Designing a nanobody against a Mucor chromo domain-containing protein

The surface our nanobody covers is a helical face, acidic at one end and rich in alanine at the other, beside strands that display basic and nonpolar side chains. It belongs to a chromo domain-containing protein from Mucor.

Here is the target: MYIPPELNYDSDEDSKLEAAREKLKAKYKDMRIEKVTRRFKNATGQVKYSVIWANNPIEEMVPSKALQDHKDWDLVEHFEYQQAIRAAKKDKIY

And here is the starting nanobody: QVQLVESGGGLVQAEGSLRLSCLVSGDTFRVSPLGWYRQAPGKQREFVARIFYDGDTNYADSVRGRFTISKDNSKKTLYLQMGSLQPEDTAVYYCRLISRVAYWGQGTQVTVSS

Predicted structure:
Amino acid sequence: MYIPPELNYDSDEDSKLEAAREKLKAKYKDMRIEKVTRRFKNATGQVKYSVIWANNPIEEMVPSKALQDHKDWDLVEHFEYQQAIRAAKKDKIY
Amino acid sequence: QVQLVESGGGLVQAEGSLRLSCLVSGDTFRVSPLGWYRQAPGKQREFVARIFYDGDTNYADSVRGRFTISKDNSKKTLYLQMGSLQPEDTAVYYCRLISRVAYWGQGTQVTVSS
Repeated sequence: MYIPPELNYDSDEDSKLEAAREKLKAKYKDMRIEKVTRRFKNATGQVKYSVIWANNPIEEMVPSKALQDHKDWDLVEHFEYQQAIRAAKKDKIY
Repeated sequence: QVQLVESGGGLVQAEGSLRLSCLVSGDTFRVSPLGWYRQAPGKQREFVARIFYDGDTNYADSVRGRFTISKDNSKKTLYLQMGSLQPEDTAVYYCRLISRVAYWGQGTQVTVSS
């Protein structure tokens, strides 16, 4: 017997998602950003950044919301500014 | 030289509303990330809201659902619509623009009475 799951929305799932985001914020709190290299936006509007951490050259995909209060957030916004400049120049060419 | 001038602050009762404006001089308004930050007495400046070139927005958890950031490129003006205000929202509110460096406004005082 099949029962559609839309009536089984679990408010505990929202609490788990919030807790996971707070764990990511805590994980990254003391890490320093060396460089942001790419921005990804999925179909639901969630944004992630490709981040290279100082003293650890492994590139990592990091949710934007895990970085929004990070001490190196200025590097993320500087990256966004540079991307927007490039996009605005393409619009003028076309 | 970028200059930012906030306005719209003031005294408001709890559960009230207020709209802040930030007029920006300079060429980069359209492309620059823009945001609002606030600083209460004795506390560090904290992030409130930001808006990007493509219109995406971020909000601090403490203001999500109550505050709305927006901008008008033709007027070079950034806005913060604040609703359901509480005494803990009392602070000096600063607008911010980033290009090659970060620029800040002088701040506008918001005081929410209980």

Every structure and binding outcome here is a prediction, with no experimental measurement behind it. Numbering runs sequentially along each chain, following no antibody scheme. Residues are the nanobody's unless I label them as the target's.

At the outset, CDR1 rests on target Y81, A84 and I85. CDR2 spans target W73 to A84 and pairs two aspartates with target R39 and K41, while R96 in CDR3 pairs with target D74 and E77. A script chooses the mutations, and each design is built from and compared with the best so far, which I call the reference.

1. We begin with T28Y/R50F/D54Y, which is predicted to diminish binding greatly. It removes the salt bridges from R50 to target E77 and from D54 to target R39, plus a hydrogen bond to the backbone of target Q68. Those losses may matter, but the new complex cannot be modelled reliably.

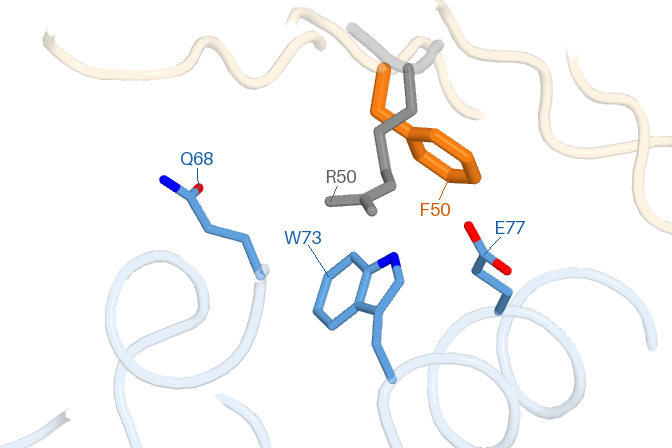
R50F beside target Q68, W73 and E77, with the old side chain gray, the new one orange and target residues blue. Each close-up shows one of several predicted models, with close polar atoms joined by dashes; the text follows the consensus of the predictions, so the two can differ.

2. R50P/F52W/D56N is disfavored by the calculation. In the reference, R50 and F52 both lean on target W73, and D56 pairs with target R39 and K41. No dependable pose emerges, though proline could plausibly distort the strand leading into CDR2.

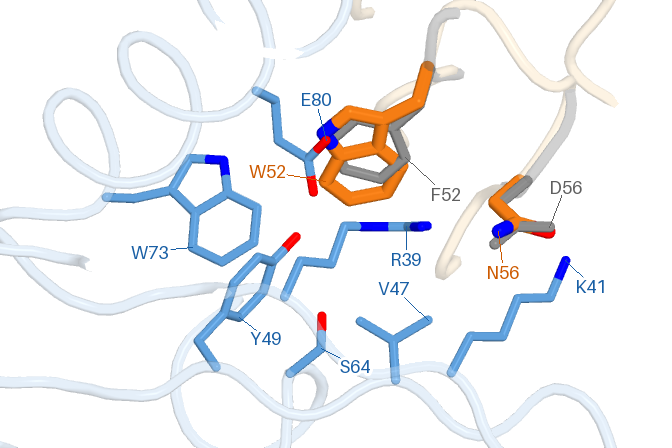
F52W and D56N, laid onto the reference pose, near target R39, K41, W73 and E80.

3. Y53R alone is far inferior by the score. The tyrosine lies against target A84, and the arginine's placement is uncertain. I infer that this small nonpolar patch suits a ring better than a charge.

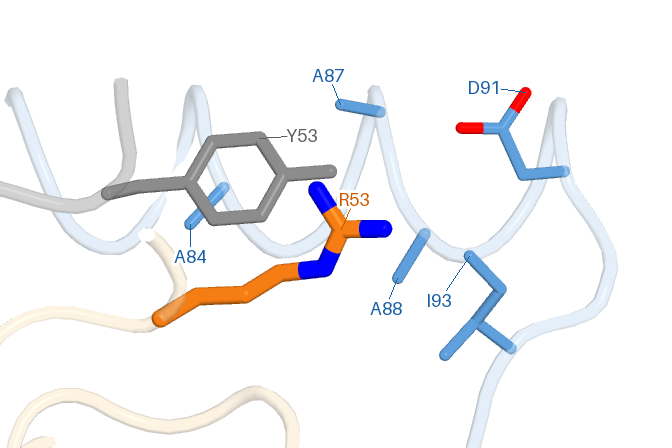
Y53R near target A84, A87, A88 and D91.

4. With S32F/P33N/D54T, we expect a much weaker binder. It gives up the proline resting on target E77 and Y81, and the charge paired with target R39. Lacking a trustworthy structure, we cannot say what replaces them.

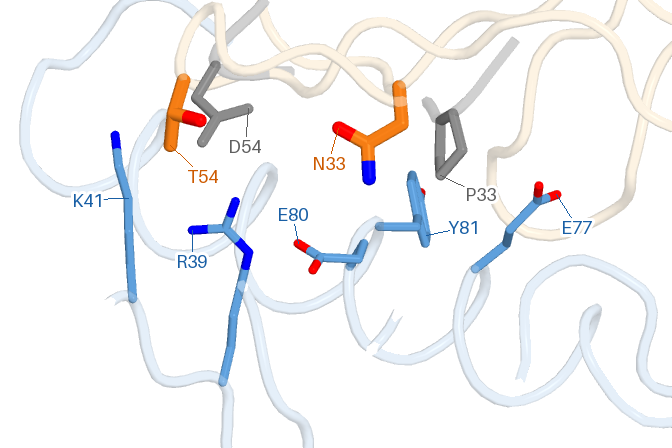
P33N and D54T with target R39, E77 and Y81.

5. V31L/I98Y/S99A is predicted to boost binding and becomes the reference. L31 reaches target A88. Where I98 touched only target E77, Y98 also covers target H78 and Y81 and hydrogen-bonds to that histidine. Broader packing may outweigh the losses, which include the backbone hydrogen bond from position 99 and both polar contacts of R50.

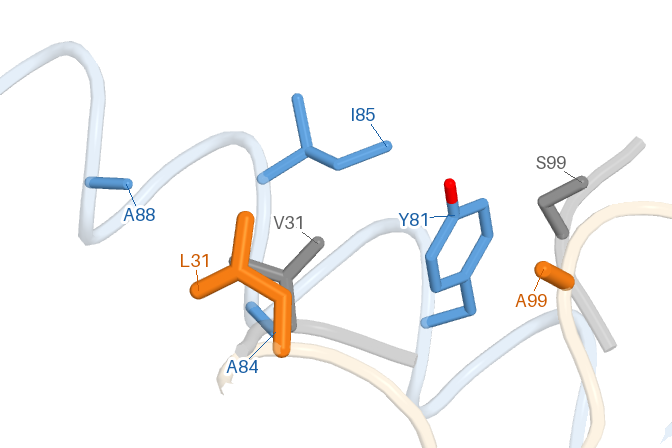
V31L and S99A with target Y81, A84, I85 and A88.

6. Next comes T28E/P33V/Y98F, inferior by the score. E28 gains a hydrogen bond to target Y81, but V33 loses proline's contact with that ring, and F98 lacks the hydroxyl to bond with target H78. Either loss could contribute.

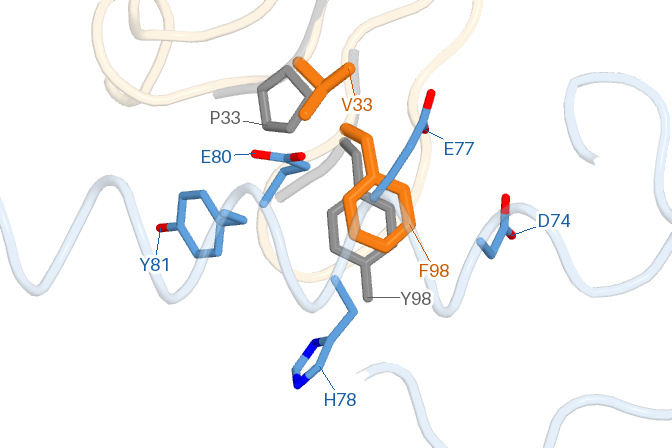
Y98F and P33V with target D74, E77, H78 and Y81.

7. The calculation disfavors Y53W/Y98K/A99S. W53 and S99 keep their predecessors' partners, while K98 lies along target D74 and E77 without forming a salt bridge. Surrendering the tyrosine's contacts with target H78 and Y81 may be the cost.

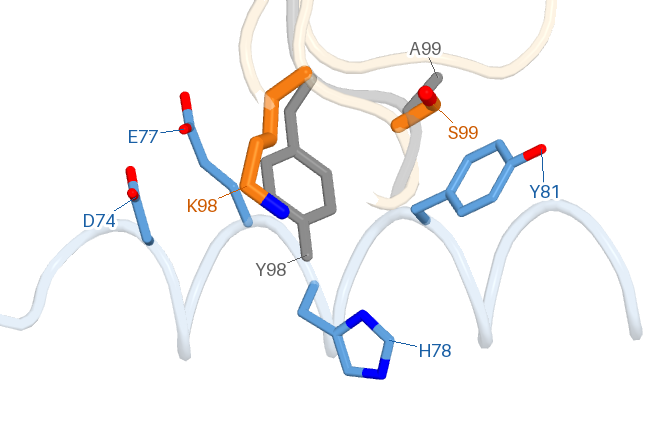
Y98K and A99S with target D74, E77, H78 and Y81.

8. N58F/Y98R/A99S is expected to be a stronger binder, and we carry it forward. R98 forms a salt bridge with target D74 while still lying against target E77 and H78. F58 meets target V47, whereas asparagine only grazed target S64. Both changes suit their surroundings, so I cannot divide the credit.

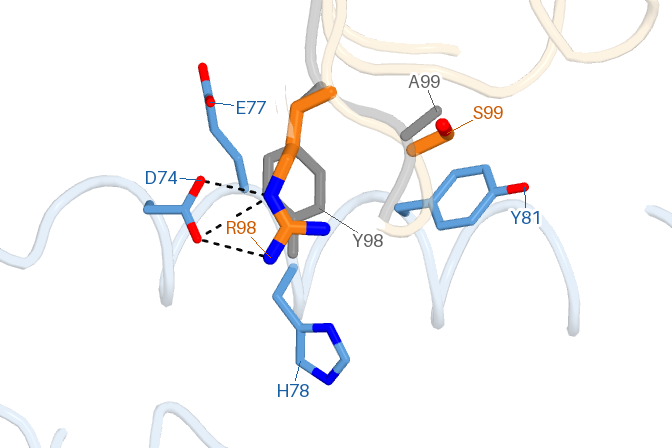
Y98R and A99S with target D74, E77, H78 and Y81.

9. L31Y/Y59H/A102M is strongly disfavored by the calculation. Leucine touched target Y81, A84 and A88, but tyrosine keeps only the last. Positions 59 and 102 hardly engage the target before or after, which suggests a poorly fitting ring at 31.

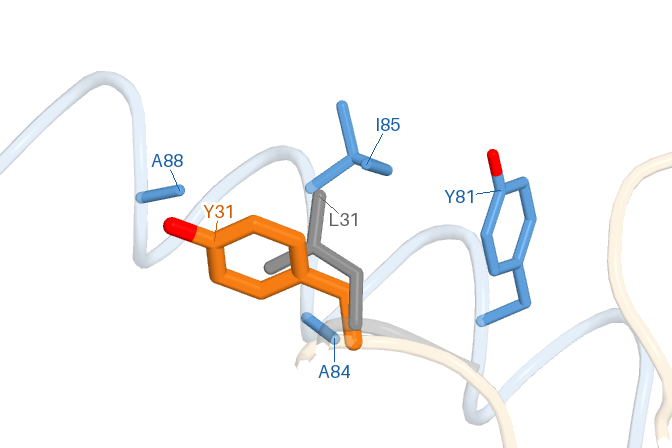
L31Y with target Y81, A84, I85 and A88.

10. The reversion L31V is about level by the score, so the reference stays. Valine holds target Y81 and A84, trading target A88 for I85. Either aliphatic side chain seems adequate, hinting that the gain in design 5 came from CDR3.

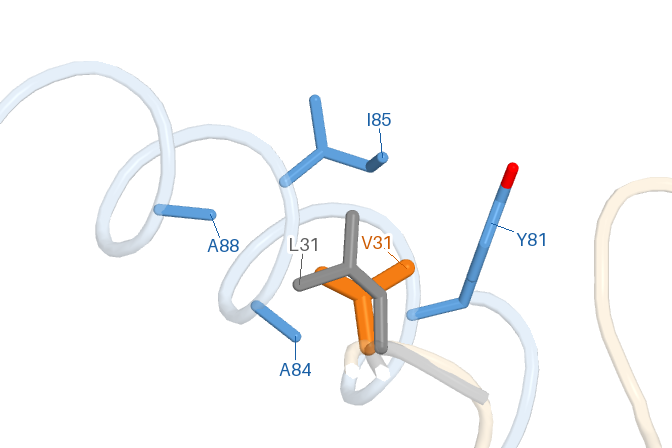
L31V with target Y81, A84, I85 and A88.

11. Y53R, now on the current reference, is predicted to diminish binding sharply. Arginine finds a salt bridge with target D91 but leaves target A87, and D61 loses its pairing with target K65. The new charge pair apparently cannot replace tyrosine's fit over the alanines.

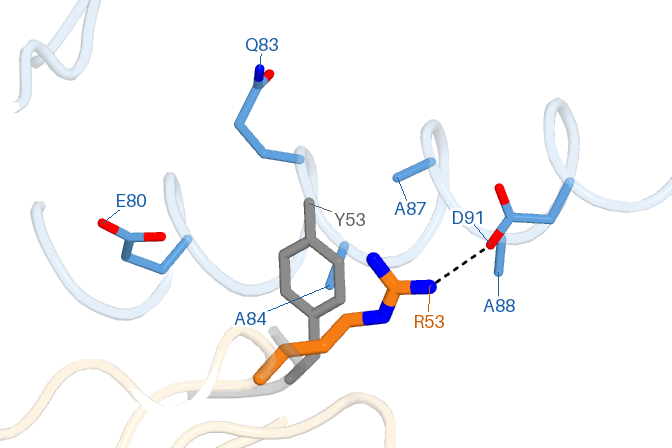
Y53R with target A84, A87 and D91.

12. For L31F/F52H/S99R, the expectation is a far weaker binder. The replaced residues covered target E80, Y81, A84 and A88, and the new arrangement is unresolved. A ring at 31 recalls design 9, though nothing isolates it.

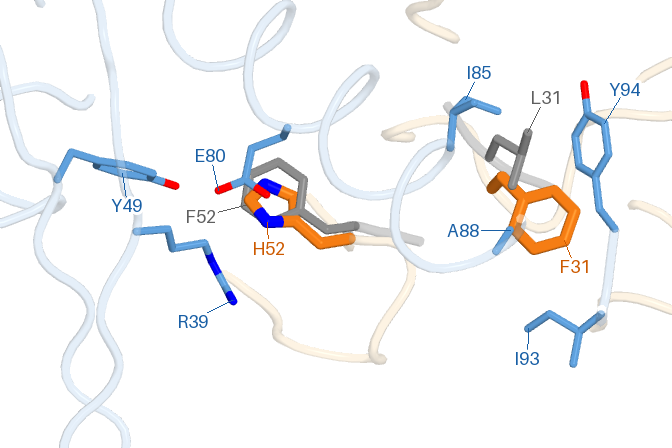
L31F and F52H near target R39, E80, I85 and A88.

13. L31M/F52H/D54E leaves predicted binding essentially unchanged, and we keep the reference. M31 retains only target A84, H52 touches target R39 as well as E80, and E54 loses the salt bridge to target R39. That bridge looks dispensable here, unless the other changes compensate.

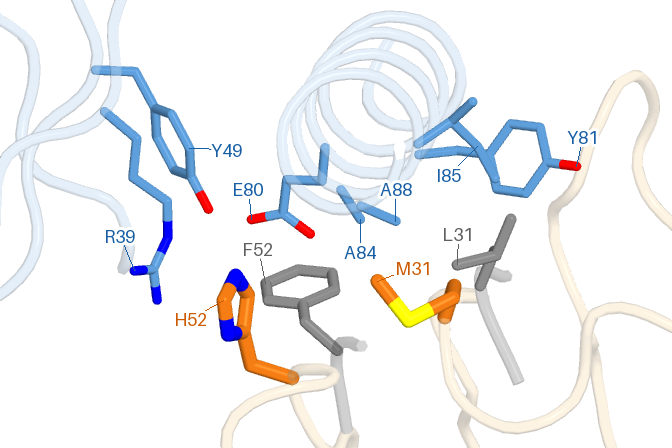
L31M and F52H with target R39, E80 and A84.

14. By the score, P33Y/Y59D/S99M is greatly inferior. P33 and S99 both sat against target Y81, so larger replacements might crowd the helix, but the model is too uncertain to show it.

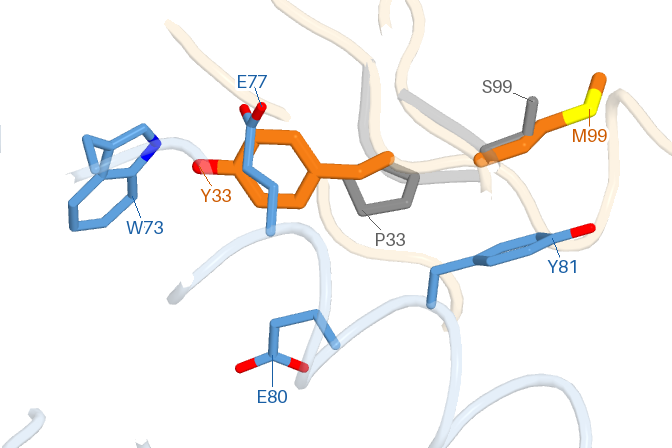
P33Y and S99M, laid onto the reference pose, near target W73, E77, E80 and Y81.

15. The calculation heavily disfavors T28I/F29Y/Y53H and offers no reliable placement. Of the original three, only Y53 made substantial contact, with target A84 and A87. Its loss is a reasonable suspect, although CDR1 could also change shape.

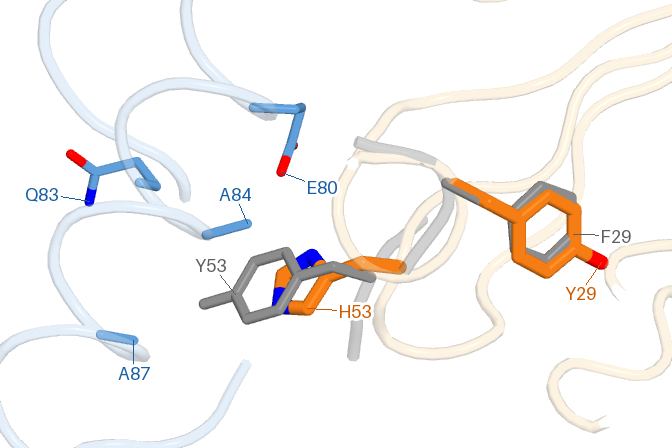
Y53H and F29Y with target Q83, A84 and A87.

16. R30G/P33L/D56N is predicted to diminish binding. R30 had little contact to lose. L33 exchanges target Y81 for E80, and N56 stays against target K41 without either of aspartate's salt bridges. R96 also loses its bridge to target D74, leaving several possible causes.

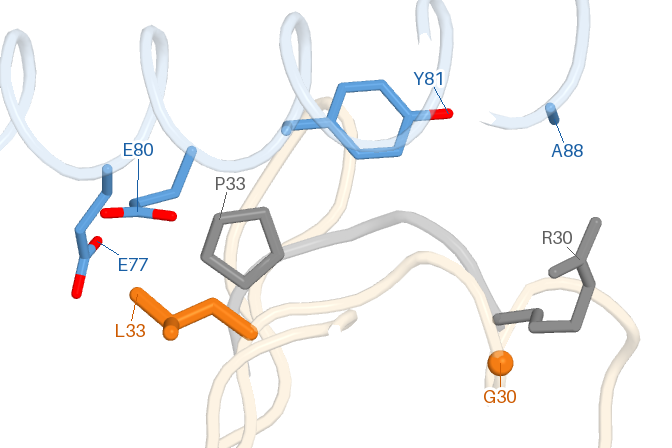
P33L and R30G with target E77, E80, Y81 and A88.

17. L31I/Y53M/R98L is expected to be a much weaker binder. It removes both the ring over target A84 and A87 and a charge paired with target D74. Either might explain the result, but there is no credible pose to inspect.

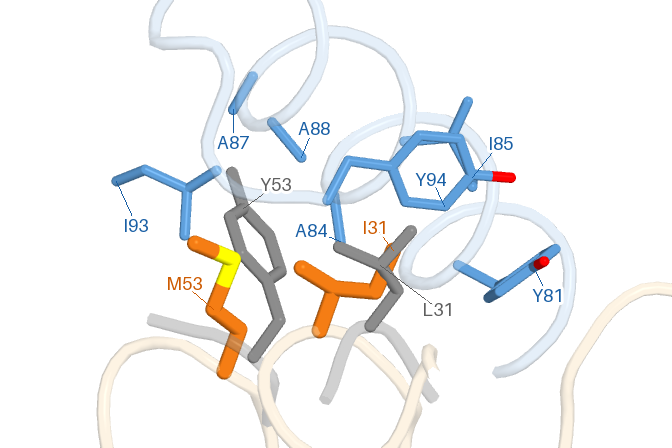
L31I and Y53M near target Y81, A84, A87 and A88.

18. D56L is superior by the score and becomes the reference. Aspartate formed salt bridges with target R39 and K41, whereas leucine nestles against target R39 and V47. Exposed charge pairs compete with water, so covering valine and arginine's hydrocarbon stem may be worth more. Asparagine, tried earlier, removed the charge without offering that nonpolar surface.

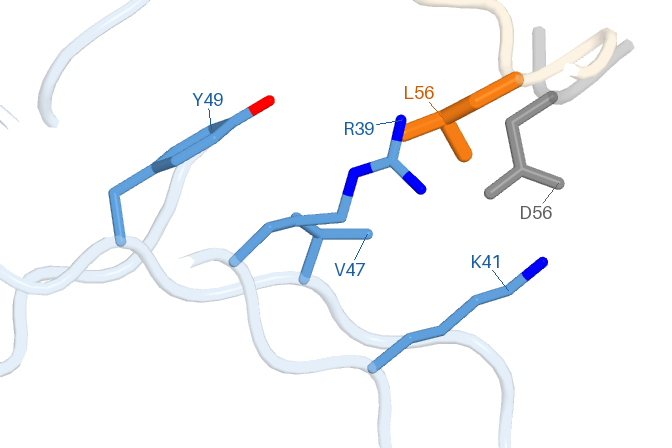
D56L with target R39, K41, V47 and Y49.

That makes design 18 the best overall. It carries V31L/D56L/N58F/I98R, has a confidently modelled interface, and is expected to be a far stronger binder than the start.

Here is its sequence: QVQLVESGGGLVQAEGSLRLSCLVSGDTFRLSPLGWYRQAPGKQREFVARIFYDGLTFYADSVRGRFTISKDNSKKTLYLQMGSLQPEDTAVYYCRLRSRVAYWGQGTQVTVSS

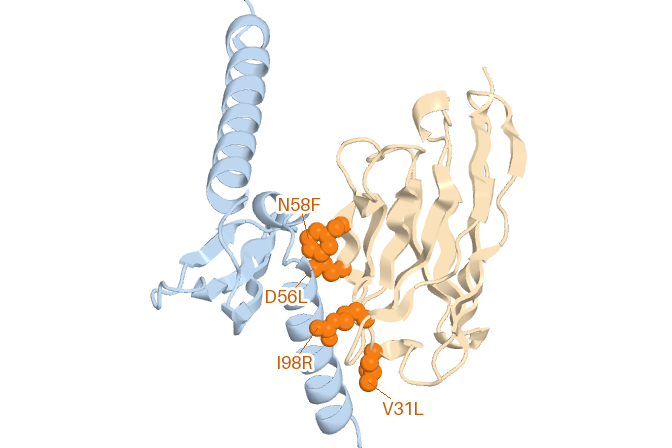
The final complex, with the target pale blue, the nanobody pale orange and the side chains of V31L/D56L/N58F/I98R as orange spheres.

So what does this target want? At the acidic end of the helix, the predictions favor arginines at 96 and 98, facing target D74 and E77. Further along, they favor compact P33 and S99 against target Y81, leucine or valine at 31, and tyrosine at 53 over the target's alanines. R50 and F52 cover target W73.

Beside the strands, they favor leucine at 56, the only gain traced to a single mutation. F58 accompanies it, now against target S64, and D54 keeps its salt bridge to target R39.

The clearest thing to avoid is arginine at 53. Aromatic rings at 31 and replacements of P33 or R50 are also disfavored, though only ever tested alongside other mutations. And a salt bridge does not guarantee better predicted binding: at both 53 and 56, the calculation prefers an uncharged side chain that packs well.